Reading an antibody interface on a SLAP domain-containing protein

The target is a SLAP domain-containing protein from an unclassified Psychrobacillus, possibly just one domain of it. The binder is an antibody Fv. All structures and outcomes here come from computation, and none from experiment.

Target sequence: MQQLKFEPSWNKAVAAKDREQIERIFRRTKNHVNKDILFSPIRVAINHKKEFLATVLIHNFTSQELAFNNTRLVYTMENELVAEHVFTVPALTLPPETSMPWTFIFPTHNYVEEIPSLEGNLRIEGPKST

Starting design: VH: EVQLVESGGGLVQPGGSLRLSCAASGFKNTFGLESWVRQAPGKGLEWVSVIFGDTLTFYADSVKGRFTISRHNSKNTLYLQMNSLRAEDTAVYYCARNDGPDDVWGQGTTVTVSS VL: DIVMTQSPSFLSASVGDRVTITCRASQGVSPQLAWYQQKPGKAPKLLIYADKKDDSGVPSRFSGSGSGTEFTLTISSLQPEDFATYYCQQDIFPFLTTFGQGTKLEIK

This is the structural model for those sequences.
Amino acid sequence: MQQLKFEPSWNKAVAAKDREQIERIFRRTKNHVNKDILFSPIRVAINHKKEFLATVLIHNFTSQELAFNNTRLVYTMENELVAEHVFTVPALTLPPETSMPWTFIFPTHNYVEEIPSLEGNLRIEGPKST
Amino acid sequence: EVQLVESGGGLVQPGGSLRLSCAASGFKNTFGLESWVRQAPGKGLEWVSVIFGDTLTFYADSVKGRFTISRHNSKNTLYLQMNSLRAEDTAVYYCARNDGPDDVWGQGTTVTVSS
Amino acid sequence: DIVMTQSPSFLSASVGDRVTITCRASQGVSPQLAWYQQKPGKAPKLLIYADKKDDSGVPSRFSGSGSGTEFTLTISSLQPEDFATYYCQQDIFPFLTTFGQGTKLEIK
């Protein structure tokens, strides 16, 4: 059965009302037929350092632990590349059948002043899939 | 030119409350991330809180449960409601938001918590 | 929790000196690091984010390098206006992003 977990520091910092929002997103997205990795969007933003921040609910629907080592992530909106980056995040480890919220911080991006209402898509990309 | 102007600082007794404001001029109401950072006298910079637009919010452990960050969309203004103030909350409070190629910080507003 | 440790905390130097400030993260959770300059009574100013300088007038004598858990800010030839406090920051959202404790650079 898919479980929702929060990384400890994330859990400590997030406001209670926003935790409830994430729990609602989890209930809506936790049922999935395929044993794969999916990202459900939560929020995007650009910070004062011009980084593109994508907060997602990471779903590990597989029976194996998910880790992010030299993992290329690509964010698109309406089939347009918005940001991409290769991530190594030792603190981010998802047990089997576990979902976890996370914010991926992209140092550079191509876009974005006017799209708070459009959903984008985050995915793992590259030749590492065989 | 975009400017951020903090206000609402002052002298308050322990246990009191203050509301800080950060008014933005020239900002468009977008999905910008807005932050509060504070600096105690003679000390370093300390992150306090962040908000994504008007919903997703995060707090430093030292202020969680006492401070509330919020945004007023129609006024393009960021707020920090500070309750149950303590002496260690004494600091200059800065707000920060992105704008164009430059980092944008306000001038800071001073909060002093003292008997 | 991620701790950012700067060294040195204080540095005395002369105009024309080459100065290096180091910032170490307790975990290697992001390859990107920001450097800020702050003068007394002023808000911090972003100097460098990742190896990229802010184009709003940051002098070429400032450079950043490093990866993993260890990063450096170098000033190749110190100028009178460079005497300030310098902070590093690693932004690992939603971890509590803290600044390093600061390095005060003083005239010798």
């Amino acid at each position: 059965m898919q479980q929702l977990k929060f990384e400890p520091s994330w859990n400590k910092a997030v406001a209670a009302k926003d935790r409830e929002q994430i729990e609602r997103i989890f209930r809506r997205t936790k049922n999935h037929v395929n044993k794969d990795i999916l990202f459900s969007p939560i929020r995007v933003a650009i910070n004062h350092k011009k980084e593109f921040l994508a907060t997602v609910l990471i779903h590990n629907f597989t029976s194996q632990e998910l880790a992010f080592n030299n993992t290329r992530l690509v964010y698109t909106m309406e089939n347009e590349l918005v940001a991409e980056h290769v991530f190594t995040v030792p603190a981010l480890t998802l047990p089997p059948e576990t979902s976890m919220p996370w914010t991926f911080i992209f140092p550079t991006h191509n876009y974005v002043e006017e799209i708070p209402s459009l959903e984008g898509n985050l995915r793992i990309e590259g030749p590492k899939s065989t | 030119e975009v400017q951020l102007v903090e206000s609402g600082g002052g002298l308050v007794q322990p246990g009191g409350s203050l509301r800080l404001s950060c008014a933005a001029s020239g900002f468009k109401n977008t999905f910008g991330l807005e932050s509060w950072v504070r600096q105690a006298p003679g000390k370093g910079l300390e992150w306090v809180s962040v908000i994504f637009g008007d919903t997703l919010t995060f707090y430093a452990d030292s202020v969680k449960g006492r401070f509330t960050i919020s945004r007023h969309n129609s006024k393009n203004t960021l707020y920090l409601q500070m309750n149950s103030l303590r002496a260690e909350d004494t600091a200059v409070y800065y707000c920060a938001r992105n704008d164009g190629p430059d980092d944008v910080w306000g001038q800071g507003t001073t909060v002093t918590v003292s008997s | 929790d991620i701790v950012m440790t700067q060294s040195p905390s204080f540095l005395s130097a002369s105009v024309g000196d080459r100065v290096t400030i180091t910032c170490r993260a307790s975990q290697g959770v992001s390859p990107q690091l920001a450097w800020y300059q702050q003068k007394p009574g002023k808000a911090p100013k972003l100097l460098i984010y990742a190896d990229k300088k802010d184009d709003s007038g940051v002098p070429s004598r400032f450079s950043g390098s490093g990866s993993g858990t260890e990063f450096t800010l170098t000033i190749s030839s110190l100028q009178p206006e460079d005497f300030a406090t310098y902070y590093c920051q690693q932004d690992i959202f939603p971890f509590l992003t803290t600044f390093g404790q600061g390095t005060k650079l003083e005239i010798k």

Heavy-chain residues carry the prefix H:, light-chain residues L:, and target residues none. Numbering is sequential along each chain, not by an antibody scheme.

In the starting design, CDR-H2 runs alongside the target, with H:T57 and H:Y59 making backbone hydrogen bonds to A15 and A13. H:L33 pairs likewise with I46, and H:F52 lies on the neighboring strand surface. The target's H48–K49 loop reaches between the two chains, where it meets L:Y36, L:Q89 and L:D91. CDR-L3 rests against W10, W102 and I105. Each design is compared with the baseline, meaning the best design so far.

Design 1. H:L33V is predicted to be harmful. Like leucine, valine at this CDR-H1 position pairs with the I46 backbone and rests on N47, but nearby H:F31 loses contact with A45. The shorter, beta-branched side chain may fit this strand less comfortably. Leucine stays.

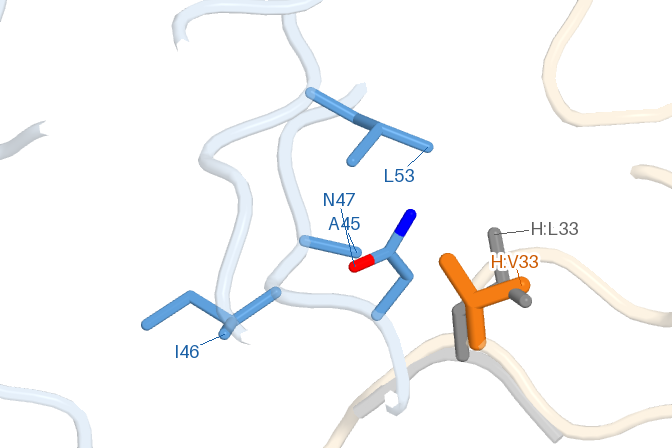
H:L33V beside target A45, I46, N47 and L53, with the old side chain gray, the new one orange and the target's residues blue. In every panel, a dashed line is a polar contact in that particular model; the description keeps to bonds found in a majority of the models.

Design 2. With H:G100K, predicted affinity falls. The glycine in CDR-H3 hydrogen-bonds to K50 through its backbone. Lysine gives up that bond and leans on E113 without forming a salt bridge. The loop may need glycine's flexibility, or may be poorly served by a positive charge near K50.

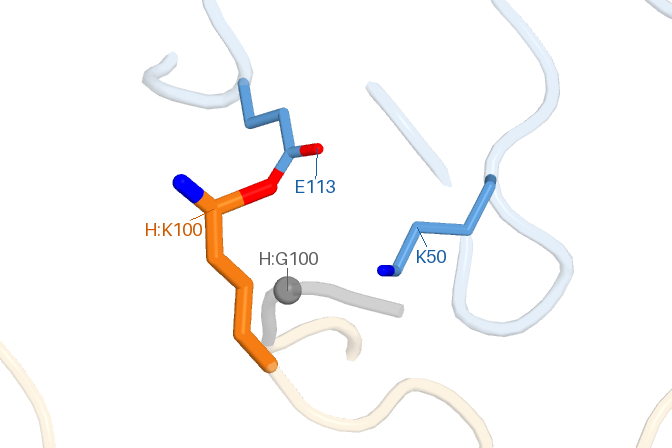
H:G100K with target K50 and E113.

Design 3. L:A34R is a much poorer predicted binder. The alanine, in CDR-L1, only grazes K49, and with arginine the model cannot place the antibody reliably. A long cationic side chain probably crowds a site that already holds the target's lysine.

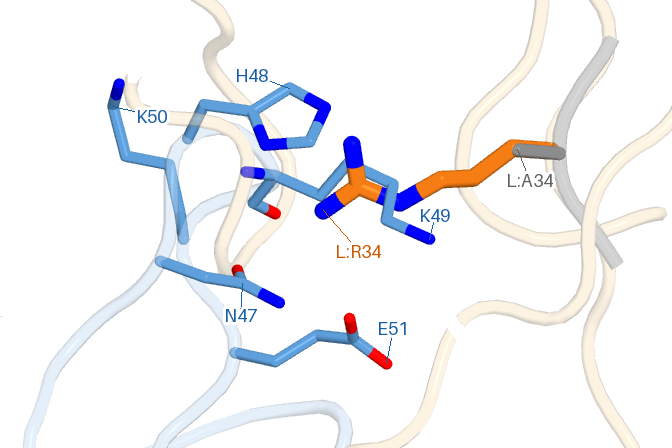
L:A34R, overlaid on the baseline pose, with target N47, H48, K49, K50 and E51.

Design 4. L:A34I is strongly disfavored by the calculation. Isoleucine makes no consistent target contact. Although the H:D102 backbone gains a hydrogen bond to H48, the H:G100–K50 and L:Y36–H48 hydrogen bonds disappear, along with the L:D91–K49 salt bridge. Since charged and neutral replacements both fare badly, size is the likely problem, and alanine remains.

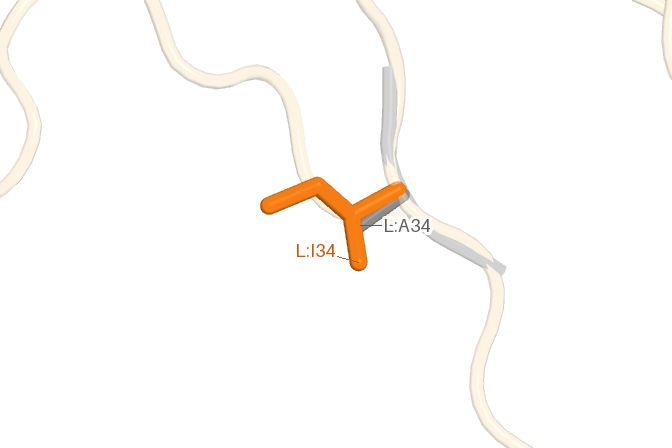
L:A34I, with the old binder overlaid on the new pose and no target residue near enough to draw.

Design 5. H:Y59Q is predicted to be very damaging. The tyrosine in CDR-H2 pairs with the A13 backbone and lies against A15, whereas the variant has no dependable pose. Glutamine could make the same backbone bond, which suggests that the ring matters, by covering A15 or steadying the binder's strand.

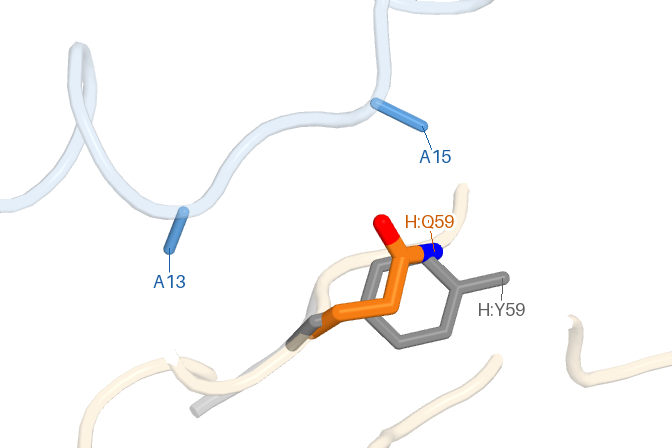
H:Y59Q with target A13 and A15.

Design 6. H:T55H+H:A96Q+L:Y49L is predicted to be advantageous. In CDR-H2, histidine rests against R43, which threonine scarcely reached, and H:F52 gains a backbone hydrogen bond to that arginine. In CDR-H3, glutamine keeps alanine's contact with H48 and adds a hydrogen bond to it. The framework leucine gives up tyrosine's hydrogen bond to E51 and lies against K49, whose long hydrocarbon stem can suit a nonpolar neighbor. No substitution can be credited alone, and all three enter the baseline.

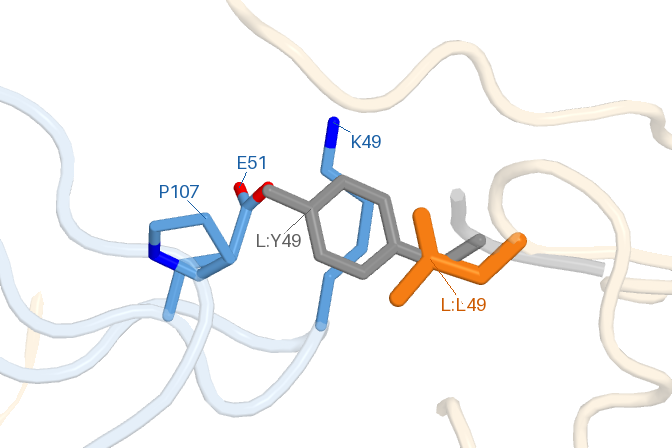
L:Y49L with target K49, E51 and P107.

Design 7. Predicted affinity falls sharply with H:L56W. The leucine in CDR-H2 fits against D18 and T55, where a helix meets a strand, and its backbone hydrogen-bonds to D18. Tryptophan leaves the docking uncertain, plausibly because its double ring is too large for that space.

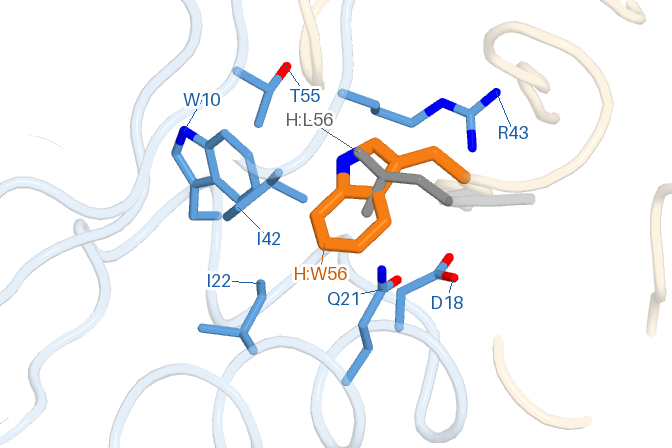
H:L56W with target W10, D18, I22, R43 and T55.

Design 8. H:F52Y is predicted to be highly harmful. Phenylalanine covers A45, L53 and part of R43, but tyrosine yields no trustworthy complex. The only addition is a hydroxyl group, which may lack room or a hydrogen-bonding partner on this largely nonpolar patch.

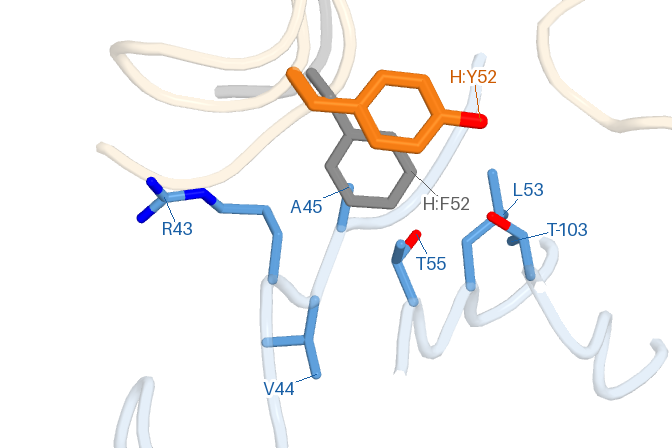
H:F52Y with target R43, V44, A45, L53 and T55.

Design 9. The calculation heavily disfavors H:N29F+H:G53N+H:L56I. In the baseline, H:N29 and H:G53 just brush E113 and R43, respectively, while H:L56 is seated against D18 and T55. The variant has no reliable pose, so contacts cannot identify the cause. Added bulk, loss of a flexible glycine and altered branching are all candidates.

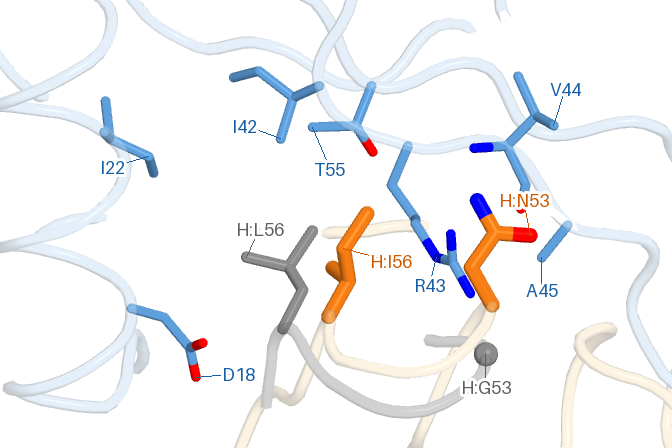
H:L56I and H:G53N, overlaid on the baseline pose, with target D18, I42, R43, A45 and T55.

Design 10. L:Q32Y is predicted to be tolerated, with essentially no change. Glutamine in CDR-L1 rests on P107, while tyrosine lies against I105 and hydrogen-bonds to its backbone. One set of contacts seems to compensate for the other, and the baseline keeps glutamine.

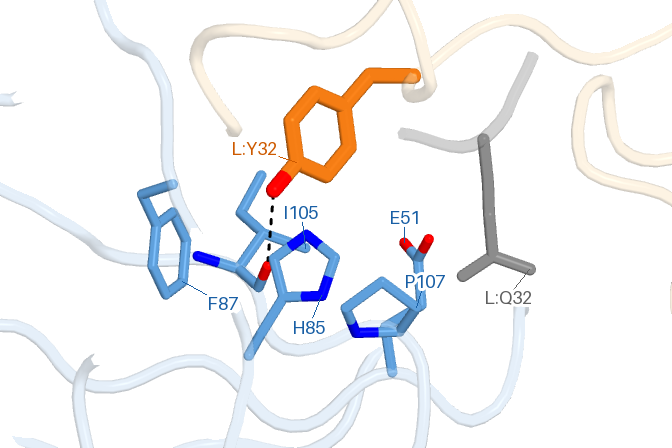
L:Q32Y with target E51, H85, I105 and P107.

Design 11. L:F93S is a better predicted binder. In the baseline, this CDR-L3 phenylalanine lies against E7 and W102, whereas serine merely skims I105. Elsewhere, H:N98 trades a hydrogen bond to the I46 backbone for one to E113, and H:D54 loses a salt bridge with R43. These contacts do not readily explain the gain; removing the ring may let the loop settle more easily. Serine joins the baseline.

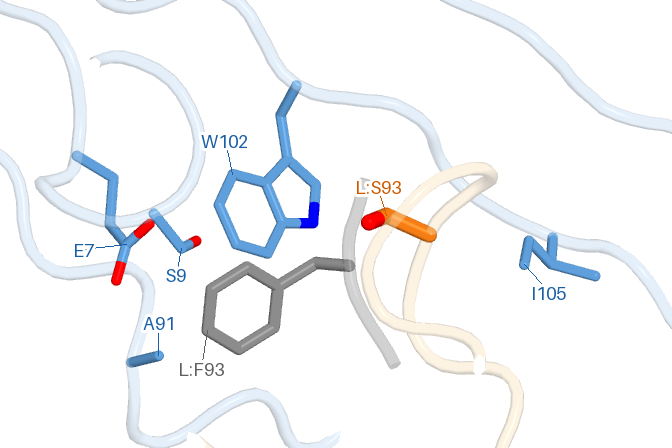
L:F93S with target E7, S9, W102 and I105.

Design 12. H:F58Y+L:L49F+L:S93D is predicted to be severely damaging. The variant, which cannot be placed with confidence, adds a hydroxyl where H:F58 meets W10, A13 and V14. It also puts a ring where L:L49 meets K49 and E51, and a negative charge near I105. Burying a polar group could be costly, but the three effects cannot be separated.

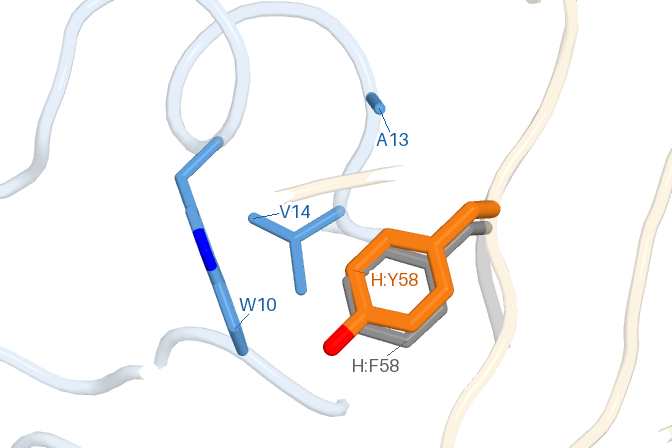
H:F58Y, overlaid on the baseline pose, with target W10, A13 and V14.

Design 13. For H:G32V+H:L33V+L:D91A, predicted affinity drops steeply. H:V32, like glycine, hardly touches A45 and I46. H:V33 keeps the backbone pairing but loses leucine's reach to L53, and alanine in CDR-L3 removes the salt bridge with K49. H:F31 gains contact with I115, while the H:F52–A45 and H:N98–E113 contacts go. H:L33V was already unfavorable alone, and the lost charge pair plausibly adds to the cost.

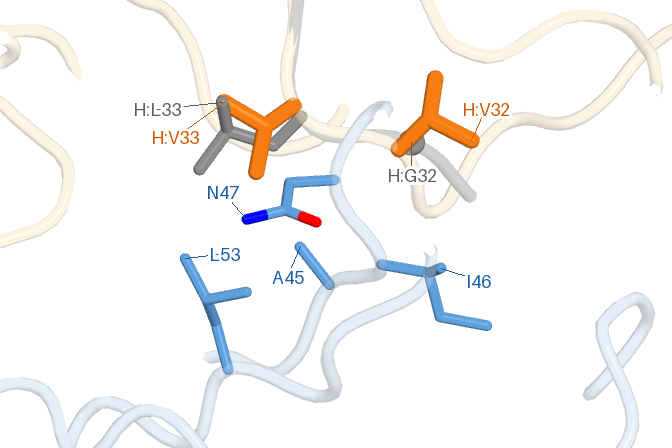
H:L33V and H:G32V with target A45, I46, N47 and L53.

Design 14. H:F31D gives a far poorer predicted binder. The CDR-H1 phenylalanine now lies on loop residues P116 and S117. Aspartate instead forms a salt bridge with R43, and the H:N98–E113 hydrogen bond is lost. A new charge pair, which must compete with water, apparently cannot replace the fit of an aromatic ring against proline.

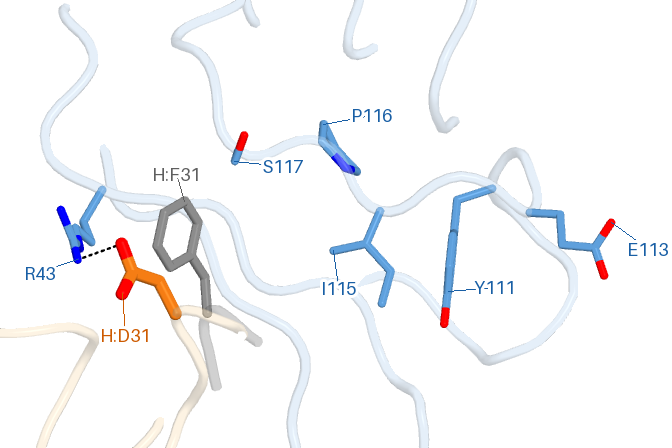
H:F31D with target R43, E113, P116 and S117.

Design 15. L:Q32V is predicted to be very harmful. In the current baseline, glutamine lies against I105 and hydrogen-bonds to its backbone, much as tyrosine did in design 10. With valine, the model finds no convincing arrangement. Together these results suggest that the position needs reach and a polar tip, both of which valine lacks.

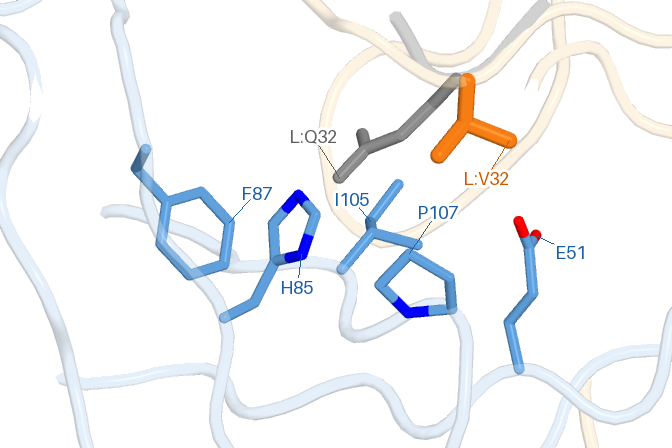
L:Q32V, overlaid on the baseline pose, with target E51, H85, I105 and P107.

Design 16. L:D91N is strongly disfavored by the calculation. Aspartate forms a salt bridge with K49, despite sitting near the like-charged E51. Asparagine has almost the same shape but only grazes these residues, and the H:N98–E113 hydrogen bond also goes. As with alanine in design 13, pairing with K49 seems worth more than relief from repulsion by E51.

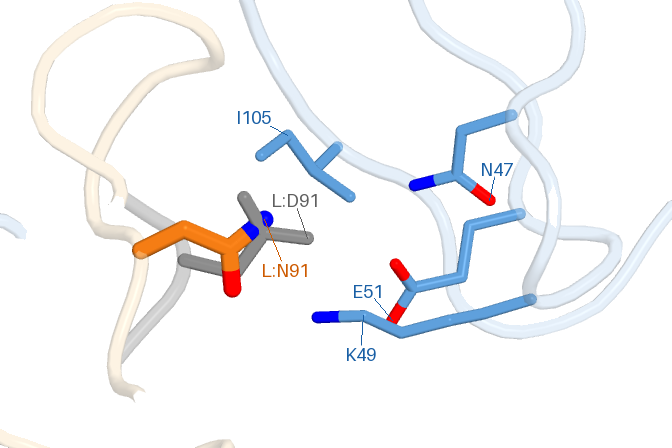
L:D91N with target N47, K49, E51 and I105.

The best design overall is design 11, which carries H:T55H+H:A96Q+L:Y49L+L:F93S. It is a far better predicted binder than the starting design, and its interface is modelled with confidence.

Final design: VH: EVQLVESGGGLVQPGGSLRLSCAASGFKNTFGLESWVRQAPGKGLEWVSVIFGDHLTFYADSVKGRFTISRHNSKNTLYLQMNSLRAEDTAVYYCQRNDGPDDVWGQGTTVTVSS VL: DIVMTQSPSFLSASVGDRVTITCRASQGVSPQLAWYQQKPGKAPKLLILADKKDDSGVPSRFSGSGSGTEFTLTISSLQPEDFATYYCQQDISPFLTTFGQGTKLEIK

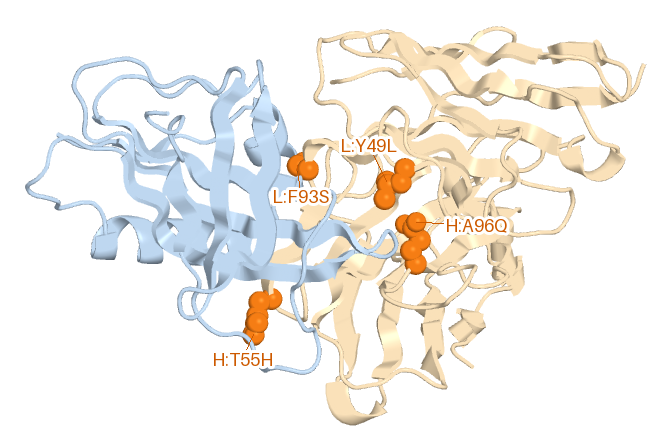
The whole final complex, with the target pale blue, the binder pale orange and the side chains that differ from the start as orange spheres.

What does this target want from a binder? Around H48 and K49, the predictions favor a negative charge at L:91, a small side chain at L:34, and hydrogen-bonding partners such as L:Y36 and L:Q89. H:Q96 and L:L49 fit here too, as does H:H55 against R43, though these three are supported only as a group.

Along the target's strands and the A13–D18 stretch, the predictions favor backbone pairing through H:L33, H:T57 and H:Y59, supported by closely fitting side chains: leucine at H:33 and H:56, phenylalanine at H:52, and tyrosine at H:59. Elsewhere they favor phenylalanine at H:31 against P116, a long side chain with a polar tip at L:32, serine over phenylalanine at L:93, and glycine over lysine at H:100.

The calculations argue against extra bulk at L:34 or H:56, a hydroxyl on the H:52 ring, valine at H:33 or L:32, a neutral residue at L:91, and exchanging the rings at H:31 or H:59 for smaller polar groups.